# An antibody Fv against a YbaB/EbfC family protein

The target is a YbaB/EbfC DNA-binding family protein from Amycolatopsis: MSYQDELYHLAREIDATVAAVEQAATGAARNRVTWMLPGELGSVTVTGAGELVDVSVDVAAMKDYSTASLSRQLLLGIQRAEETAARRFETAIAAVRDEERLV

The starting binder is an antibody Fv: VH: QVQLLESGGGLVQPGRSLRLSCAASGFTFSSYDMHWVRQPPGKGLEWVSGSEAYTGDTVYADSVKGRFTISRDSAKNSLHLQMNSLRVEDTALYYCAKVRDYDGDPASLTEAFGIWGQGTMVTVSS VL: AIRMTQSPSSLSASVGDRVTITCRASQSIGDFLNWYQQKPGKAPNLLIYAASILHSGVPSRFSGSGSGTDFTLTISSLQPEDFATYYCQQGFKRPLTFGGGTKVEIK

This is the structural model for those sequences.
């Protein structure tokens, strides 16, 4: 196999890996992550990229919480949803890396 | 310096009323949630009532609902507890407490009582 | 209401001992757990908030841990001034509730 044949095959493997990573990243970004707030207060939804898209709070349940407690629960819920989205993204990218066997 | 000073306790018969006051100084009274916490002699702490600064919400322990009313006097920077239909079980040292200052870290939003008064004693006895 | 159960209700220990006090919530409260120390004849003082964060001026021998329903206050090396009653309190949901207290006696 010539040196030029080896370069061609490496370039194809890189192109395939880039395409697979891009497809996994696009898929991960489209998958929404919904995190349930503590105490059945409601939920927070982020994109797979971690961008906040929805906050849903049970209005009747809001009376059970102080403004401080509610504010903190919302912040923690958003943080956990973003962390979950990040973990799912990393898992998806790692699975592509292992499958493509790029060395 | 931040201070809370309770007053208005005393000895009363069952079925009577008392009004407790808590004079606040050294902080912007209107900005902080304030609470009443009581302690029967030789016993543990029991939350009684809370007043939210911004919403004006008032909340009560089940044991005092319908009998006690928490209020604020913003002109005097004072917190009050109107206690009606007093029972022997209401005998306790009553503390006024201020929620811990928000320090820019959301972890400070756990409804922790950072400042307490010395307490005022309420004794309900025949 | 969220019930807070402290254990033990009292204990005796020697200066220098490691002391562990537990607090259990009847439902998850995340990390919305605060600890107080109360010396005889005095008002309570805040020790720890958010389960594990030391309040300003609290000695580093105090530490807190836990999340959800199970929480622990630890004194790594008991000092004579730590003779007191300790209370946990949840700040998660109304009504706010305290544990029953743990009296720590120095031998």

Binder residues are marked HC for the heavy chain or LC for the light chain, and are numbered sequentially along each chain. Unmarked residues belong to the target. All structures and effects on binding are computed, and none has been checked by experiment.

The site is a mostly helical stretch from Lys63 to Arg80, with Tyr65 and Ser66 in a loop and Pro38 supplied by another loop. In the starting model, HC CDR2 meets Ser66 and Thr67, while HC CDR3 reaches Ser66, Ala68, Arg72 and Leu75. LC CDR1 lies against Ser69, Arg72 and Gln73, and LC CDR3 covers Pro38, Lys63 to Tyr65, Ser69 and Gln73. Each round mutates the running best, which at first is the starting Fv.

## The loops facing Ser66 and Arg72

Round 1 makes HC Glu111Ile, which ranks worse than the start. The glutamate packs against Ser66 and hydrogen bonds to it. Isoleucine is branched and nonpolar, probably a poor match for this polar spot, and the variant cannot be placed reliably on the target.

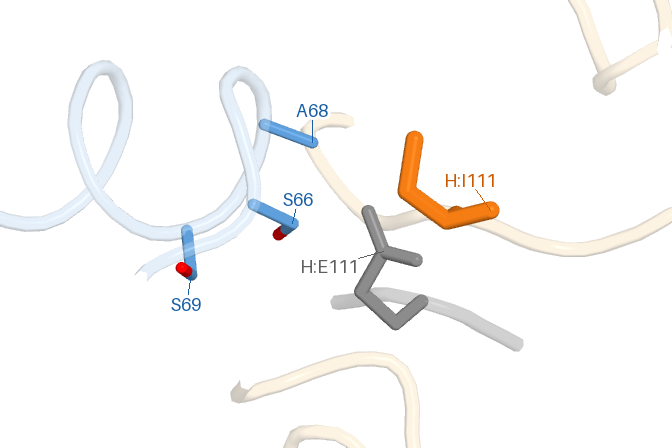
HC Glu111Ile near Ser66, Ala68 and Ser69, with the old side chain in gray, the new one in orange and target residues in blue. The close-ups each come from a single predicted structure, whose polar contacts are dashed; the discussion ignores those that don't recur across predictions.

In round 2, LC Phe92Tyr ranks about the same and is not kept. Phenylalanine packs against Pro38, Tyr65 and Gln73, and its backbone hydrogen bonds to Ser69. Tyrosine retains Tyr65 and that bond, trading Pro38 and Gln73 for packing on Ser69 and backbone hydrogen bonds with Ser66. HC Glu52 also loses its packing on Thr67. The gains and losses seem to cancel.

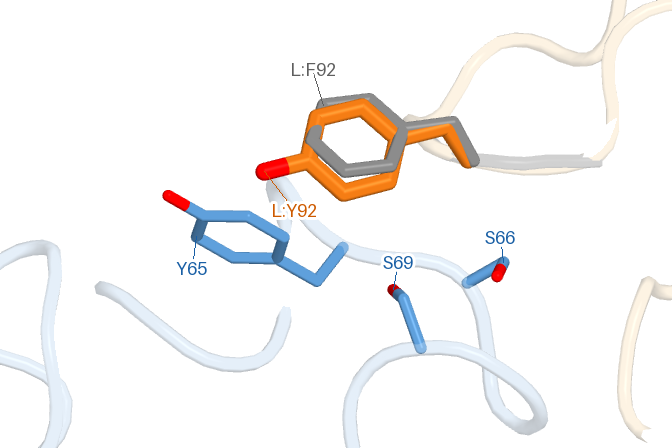
LC Phe92Tyr beside Tyr65, Ser66 and Ser69, with the old binder laid onto the new pose.

Round 3 combines HC Leu109Phe, LC Asp31Thr and LC Arg94Phe, and is predicted to bind far worse. The original residues provide, respectively, packing on Ala68 and Arg72, a salt bridge to Arg72, and contacts along Lys63 to Tyr65. Threonine cannot form that salt bridge, but with no dependable pose and three simultaneous mutations, the cause remains open.

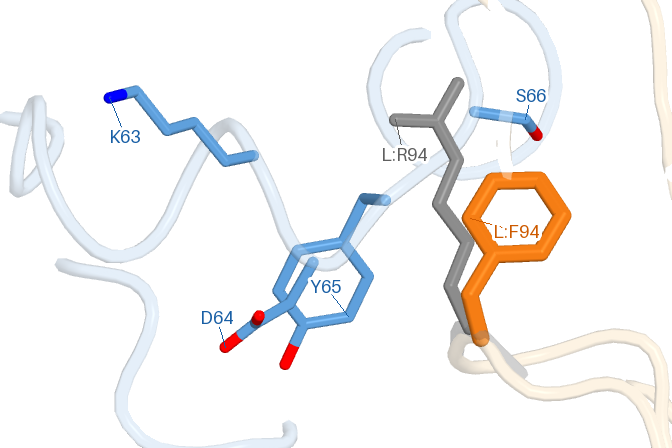
LC Arg94Phe, overlaid on the earlier pose, alongside Lys63 through Ser66.

HC Glu111His, LC Phe32Tyr and LC Arg94Glu, tested together in round 4, score far below the running best. They alter the hydrogen bond partner of Ser66, the ring lying on Ser69, Arg72 and Gln73, and the charge next to Asp64. A glutamate beside that aspartate could be repelled, though the model is too uncertain to confirm it.

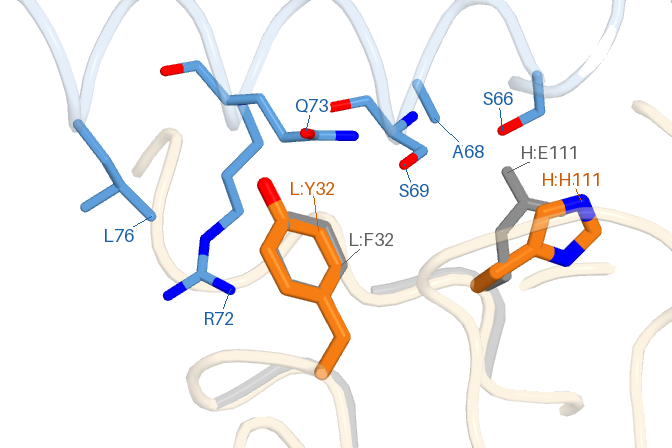
LC Phe32Tyr and HC Glu111His, overlaid on the earlier pose, near Ser66, Ser69, Arg72 and Gln73.

Round 5 brings HC Leu109Ser, LC Phe32Gln and LC Lys93His, and the variant is expected to be a much weaker binder. Two hydrophobic side chains that pack on Arg72 become polar, and the lysine resting on Asp64 and Tyr65 is replaced. Lost nonpolar packing is a plausible cause, but no convincing complex emerges to test the idea.

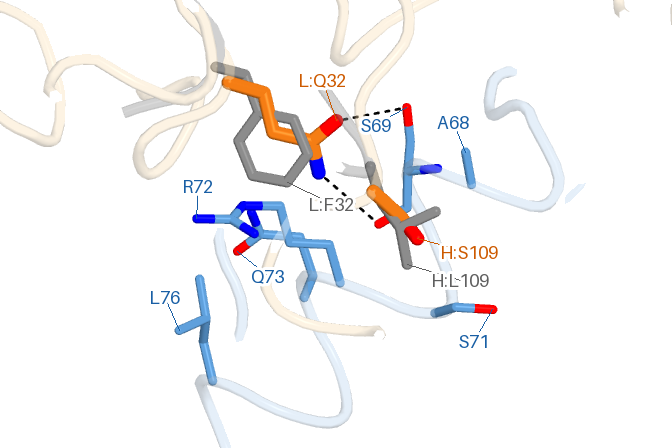
LC Phe32Gln and HC Leu109Ser around Ala68, Ser69, Arg72 and Gln73.

## The surroundings of Ser69

LC Gly91Ala, in round 6, scores level with the running best and is set aside. Both residues only graze Ser69. Nearby, LC Arg94 gains packing on Ser66 and loses its hydrogen bond to the Lys63 backbone, while HC Glu52 stops packing on Thr67. There appears to be room for a methyl group, but no benefit from it.

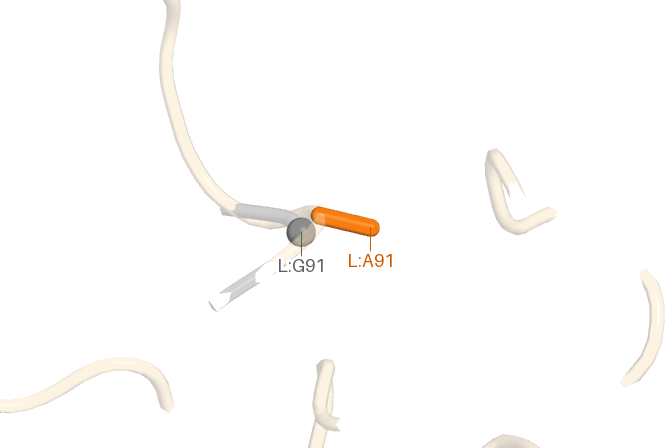
LC Gly91Ala, with no target residue close enough to be drawn.

In round 7, the combination of HC Leu109Tyr, HC Glu111Lys and LC Phe32Ser ranks far worse. It enlarges the residue on Ala68, reverses the charge at Ser66 and removes the ring over Ser69, Arg72 and Gln73. The variant has no well-defined pose, and the three effects cannot be separated.

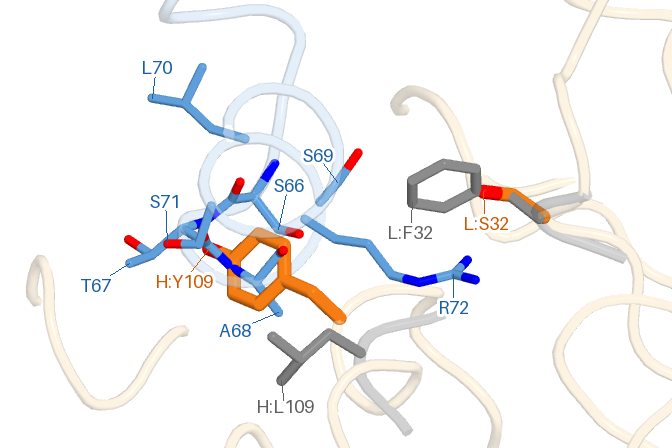
HC Leu109Tyr and LC Phe32Ser, overlaid on the earlier pose, along Ser66 through Arg72.

## LC CDR1 and CDR3, from Asp64 to Arg72

Round 8 tests LC Asp31Gln alone, and it is predicted to bind far worse. The aspartate forms a salt bridge with Arg72. Glutamine is still polar, but it is longer and neutral, and the modeled binding mode becomes uncertain. This suggests that polarity alone cannot replace a well-placed negative charge.

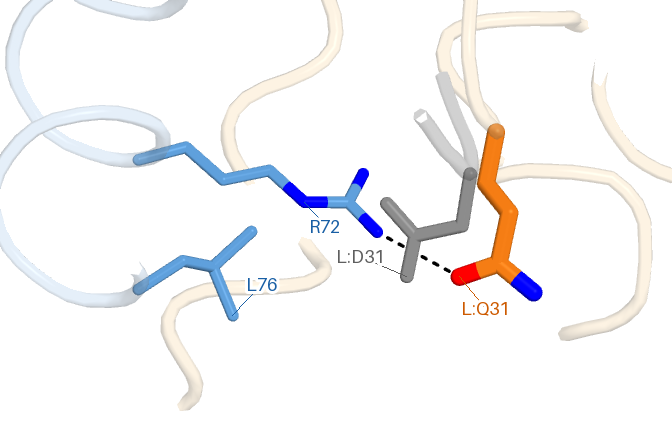
LC Asp31Gln next to Arg72 and Leu76.

LC Arg94Ala scores below the running best in round 9. The arginine packs on Asp64 and Tyr65 and hydrogen bonds to the Lys63 backbone, while its own backbone pairs with that of Asp64. Alanine could in principle keep the backbone pairing, yet gives no reliable pose, so the side chain probably contributes as well.

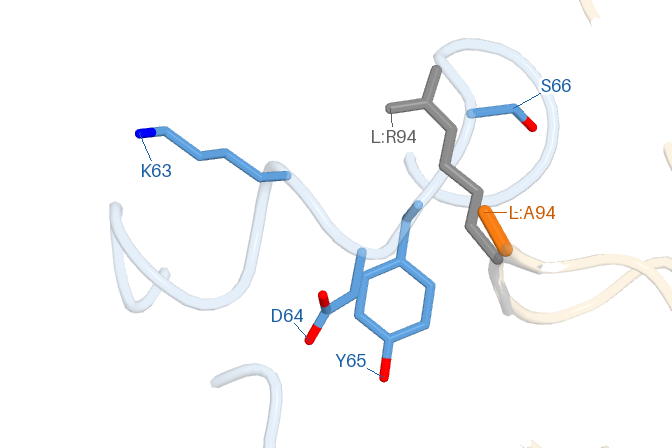
LC Arg94Ala, overlaid on the earlier pose, beside Lys63 through Ser66.

With LC Gly91Arg, round 10 ranks far worse. Glycine only brushes Ser69, and no trustworthy placement is found for the arginine variant. Since alanine is tolerated, the likely difficulty is a long, positive side chain in a confined space not far from Arg72.

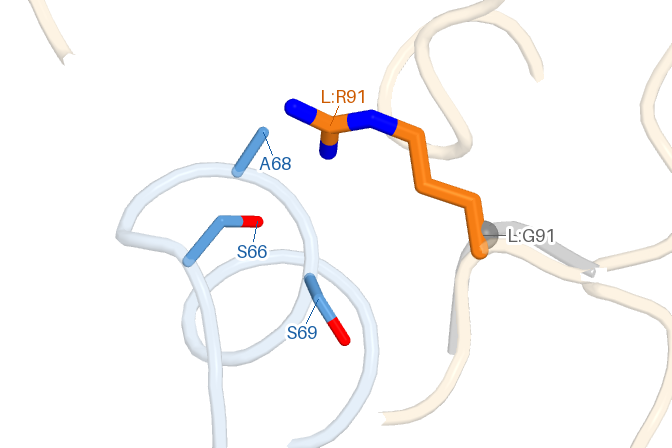
LC Gly91Arg, overlaid on the earlier pose, near Ser66, Ala68 and Ser69.

Round 11 joins HC Thr110Asn, LC Asp31Glu and LC Phe92Val, giving what is expected to be a far weaker binder. The threonine packs on Arg72, the aspartate pairs with its charge, and the phenylalanine spans Pro38, Tyr65 and Gln73. Glutamate preserves the charge at a longer reach, but the pose is unresolved and its effect cannot be told from the other two. The starting Fv is still the running best.

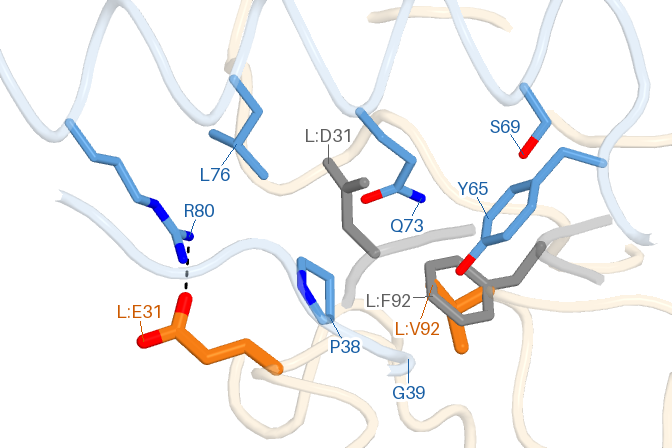
LC Phe92Val and LC Asp31Glu among Pro38, Tyr65, Gln73, Leu76 and Arg80.

In round 12, LC Arg94Trp ranks better and becomes the running best. Tryptophan keeps the backbone pairing with Asp64 and the packing on Asp64 and Tyr65. It adds packing on Ser66 and hydrogen bonds to the backbone of Tyr65 instead of Lys63. Some packing is lost elsewhere: HC Glu52 on Thr67, HC Glu111 on Ser66 and LC Lys93 on Asp64. Taken with the alanine result, this suggests that the position benefits from a broad side chain able to donate a hydrogen bond, and needs no positive charge.

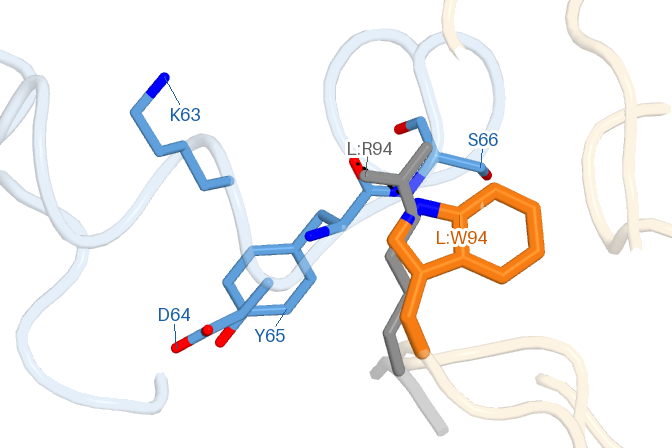
LC Arg94Trp against Lys63, Asp64, Tyr65 and Ser66.

Round 13 introduces LC Asp31Trp, which scores far below the new running best. A bulky, neutral ring replaces the salt bridge partner of Arg72, and the complex is no longer modeled with confidence. As with glutamine, the missing carboxylate is the simplest explanation.

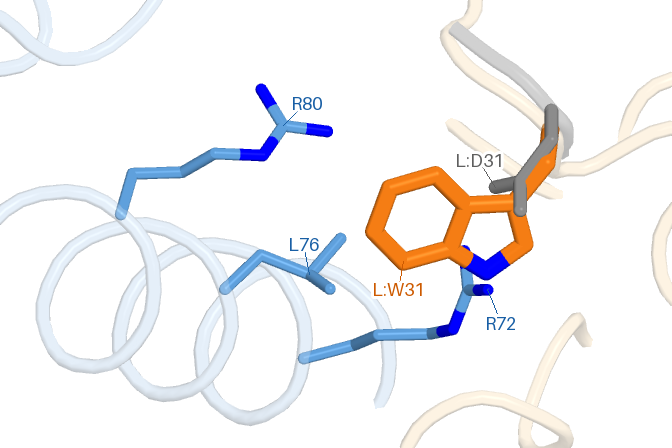
LC Asp31Trp, overlaid on the earlier pose, near Arg72, Leu76 and Arg80.

## The helix from Ala68 to Arg80

HC Leu109Phe, made alone in round 14, is predicted to bind about as well as the running best and is not adopted. Phenylalanine packs on Ala68 and Arg72 just as leucine does, so either hydrophobic shape seems to serve. The drop in round 3 therefore probably owes more to the LC mutations, although the background now differs.

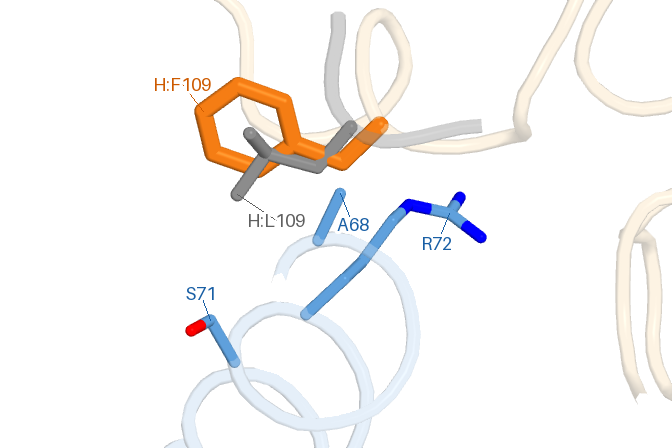
HC Leu109Phe beside Ala68, Ser71 and Arg72.

In round 15, LC Phe32Leu also ranks about the same, so phenylalanine stays. Leucine holds Ser69 and Arg72 but gives up Gln73. Meanwhile HC Leu109 gains Ser71, HC Glu111 packs on Ser66 again and HC Thr110 loses Arg72. A sizable nonpolar side chain appears sufficient here, aromatic or not.

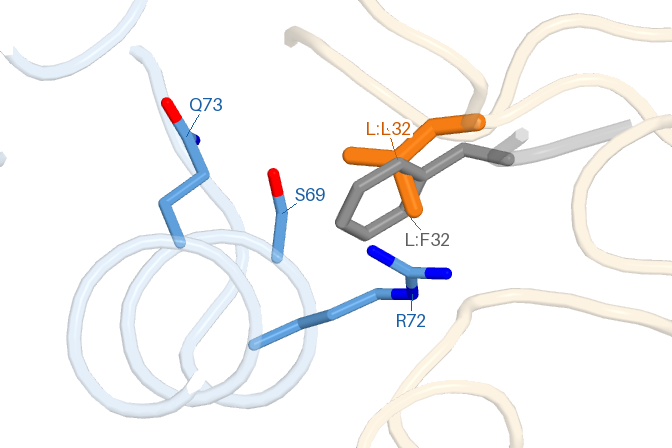
LC Phe32Leu facing Ser69, Arg72 and Gln73.

Round 16 makes LC Gly30Asp, which scores above the running best and is carried forward. Glycine has no steady contact with the target, whereas aspartate forms a salt bridge with Arg80. LC Phe92 also picks up Gly39 and LC Lys93 returns to Asp64, while LC Trp94 loses its hydrogen bond to Tyr65. The gain probably comes from the new charge pair, which extends the interface along the helix.

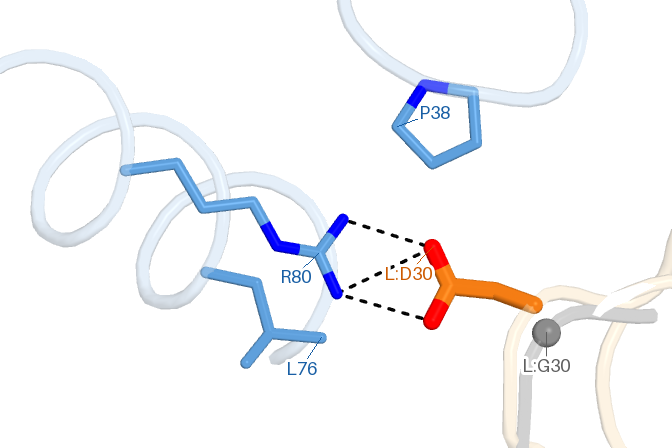
LC Gly30Asp near Pro38, Leu76 and Arg80.

HC Tyr54Ser, HC Pro106Ile and LC Gly91Asp together are predicted to bind better in round 17, and all three enter the running best. HC Pro106 packs on Leu75 and hydrogen bonds to Arg72 through its backbone. Isoleucine trades that bond for wider packing across Arg72, Leu75 and Leu76, a surface suited to an aliphatic side chain. HC Ser54 lightly touches Thr67, where the tyrosine had no steady contact, and LC Asp91 grazes Arg72 as well as Ser69.

Elsewhere, LC Asp31 adds a backbone hydrogen bond to Arg72, HC Thr110 stops packing on it, and HC Glu111 exchanges its hydrogen bond to Ser66 for packing. The isoleucine makes the most evident new contacts, but no variant isolates its contribution.

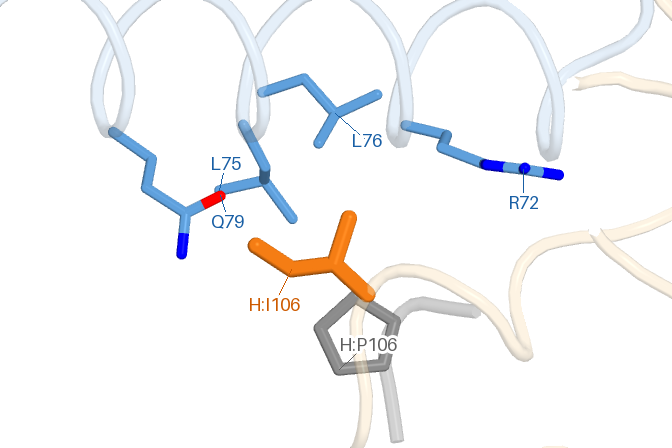
HC Pro106Ile against Arg72, Leu75, Leu76 and Gln79.

In round 18, LC Phe92Ile scores about even with the running best and is not retained. Isoleucine keeps the backbone hydrogen bond to Ser69 and the packing on Gln73, but leaves Pro38 and Tyr65. The contacts do not explain why that loss costs so little, though the bond to Ser69 is common to phenylalanine, tyrosine and isoleucine.

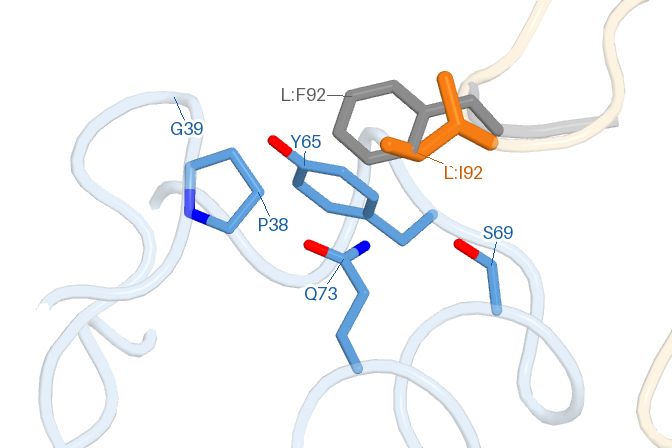
LC Phe92Ile among Pro38, Tyr65, Ser69 and Gln73.

## The interface as a whole

The best design is that of round 17, carrying HC Tyr54Ser, HC Pro106Ile, LC Gly30Asp, LC Gly91Asp and LC Arg94Trp. It ranks far better than the start, and its interface is predicted with moderate confidence.

The final sequence is: VH: QVQLLESGGGLVQPGRSLRLSCAASGFTFSSYDMHWVRQPPGKGLEWVSGSEASTGDTVYADSVKGRFTISRDSAKNSLHLQMNSLRVEDTALYYCAKVRDYDGDIASLTEAFGIWGQGTMVTVSS VL: AIRMTQSPSSLSASVGDRVTITCRASQSIDDFLNWYQQKPGKAPNLLIYAASILHSGVPSRFSGSGSGTDFTLTISSLQPEDFATYYCQQDFKWPLTFGGGTKVEIK

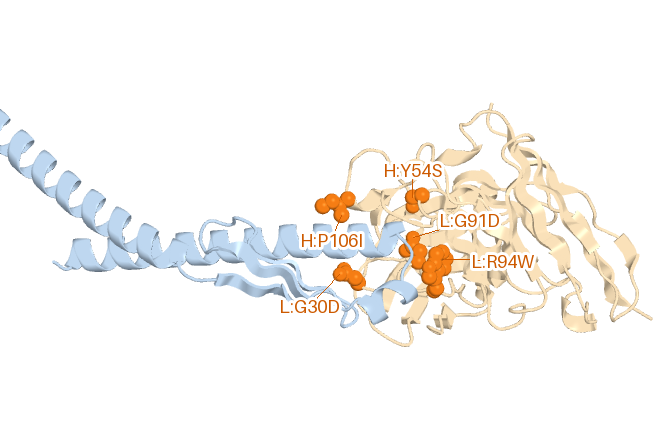
The final complex, with the target in pale blue, the binder in pale orange and the side chains that differ from the start as orange spheres.

The predictions favor acidic partners for the target's arginines: LC Asp31 for Arg72 and LC Asp30 for Arg80. Around the first pair they favor nonpolar packing, with leucine or phenylalanine at both HC 109 and LC 32. Isoleucine at HC 106 extends this packing to Leu75 and Leu76, though it is tested only in combination.

At the other end of the site, the models prefer tryptophan at LC 94, lying over Asp64 to Ser66 with its backbone paired to Asp64 and LC Lys93 packed alongside. LC 92 accepts several large side chains while its backbone holds Ser69. HC Glu52 hydrogen bonds to Thr67 but is never varied, and glutamate remains the preferred residue at HC 111, beside Ser66.

The predictions argue against neutral replacements for LC Asp31, alanine at LC 94, arginine at LC 91 and isoleucine at HC 111. Changing several established contacts at once also fares poorly, whereas both later gains involve positions that previously made little or no contact.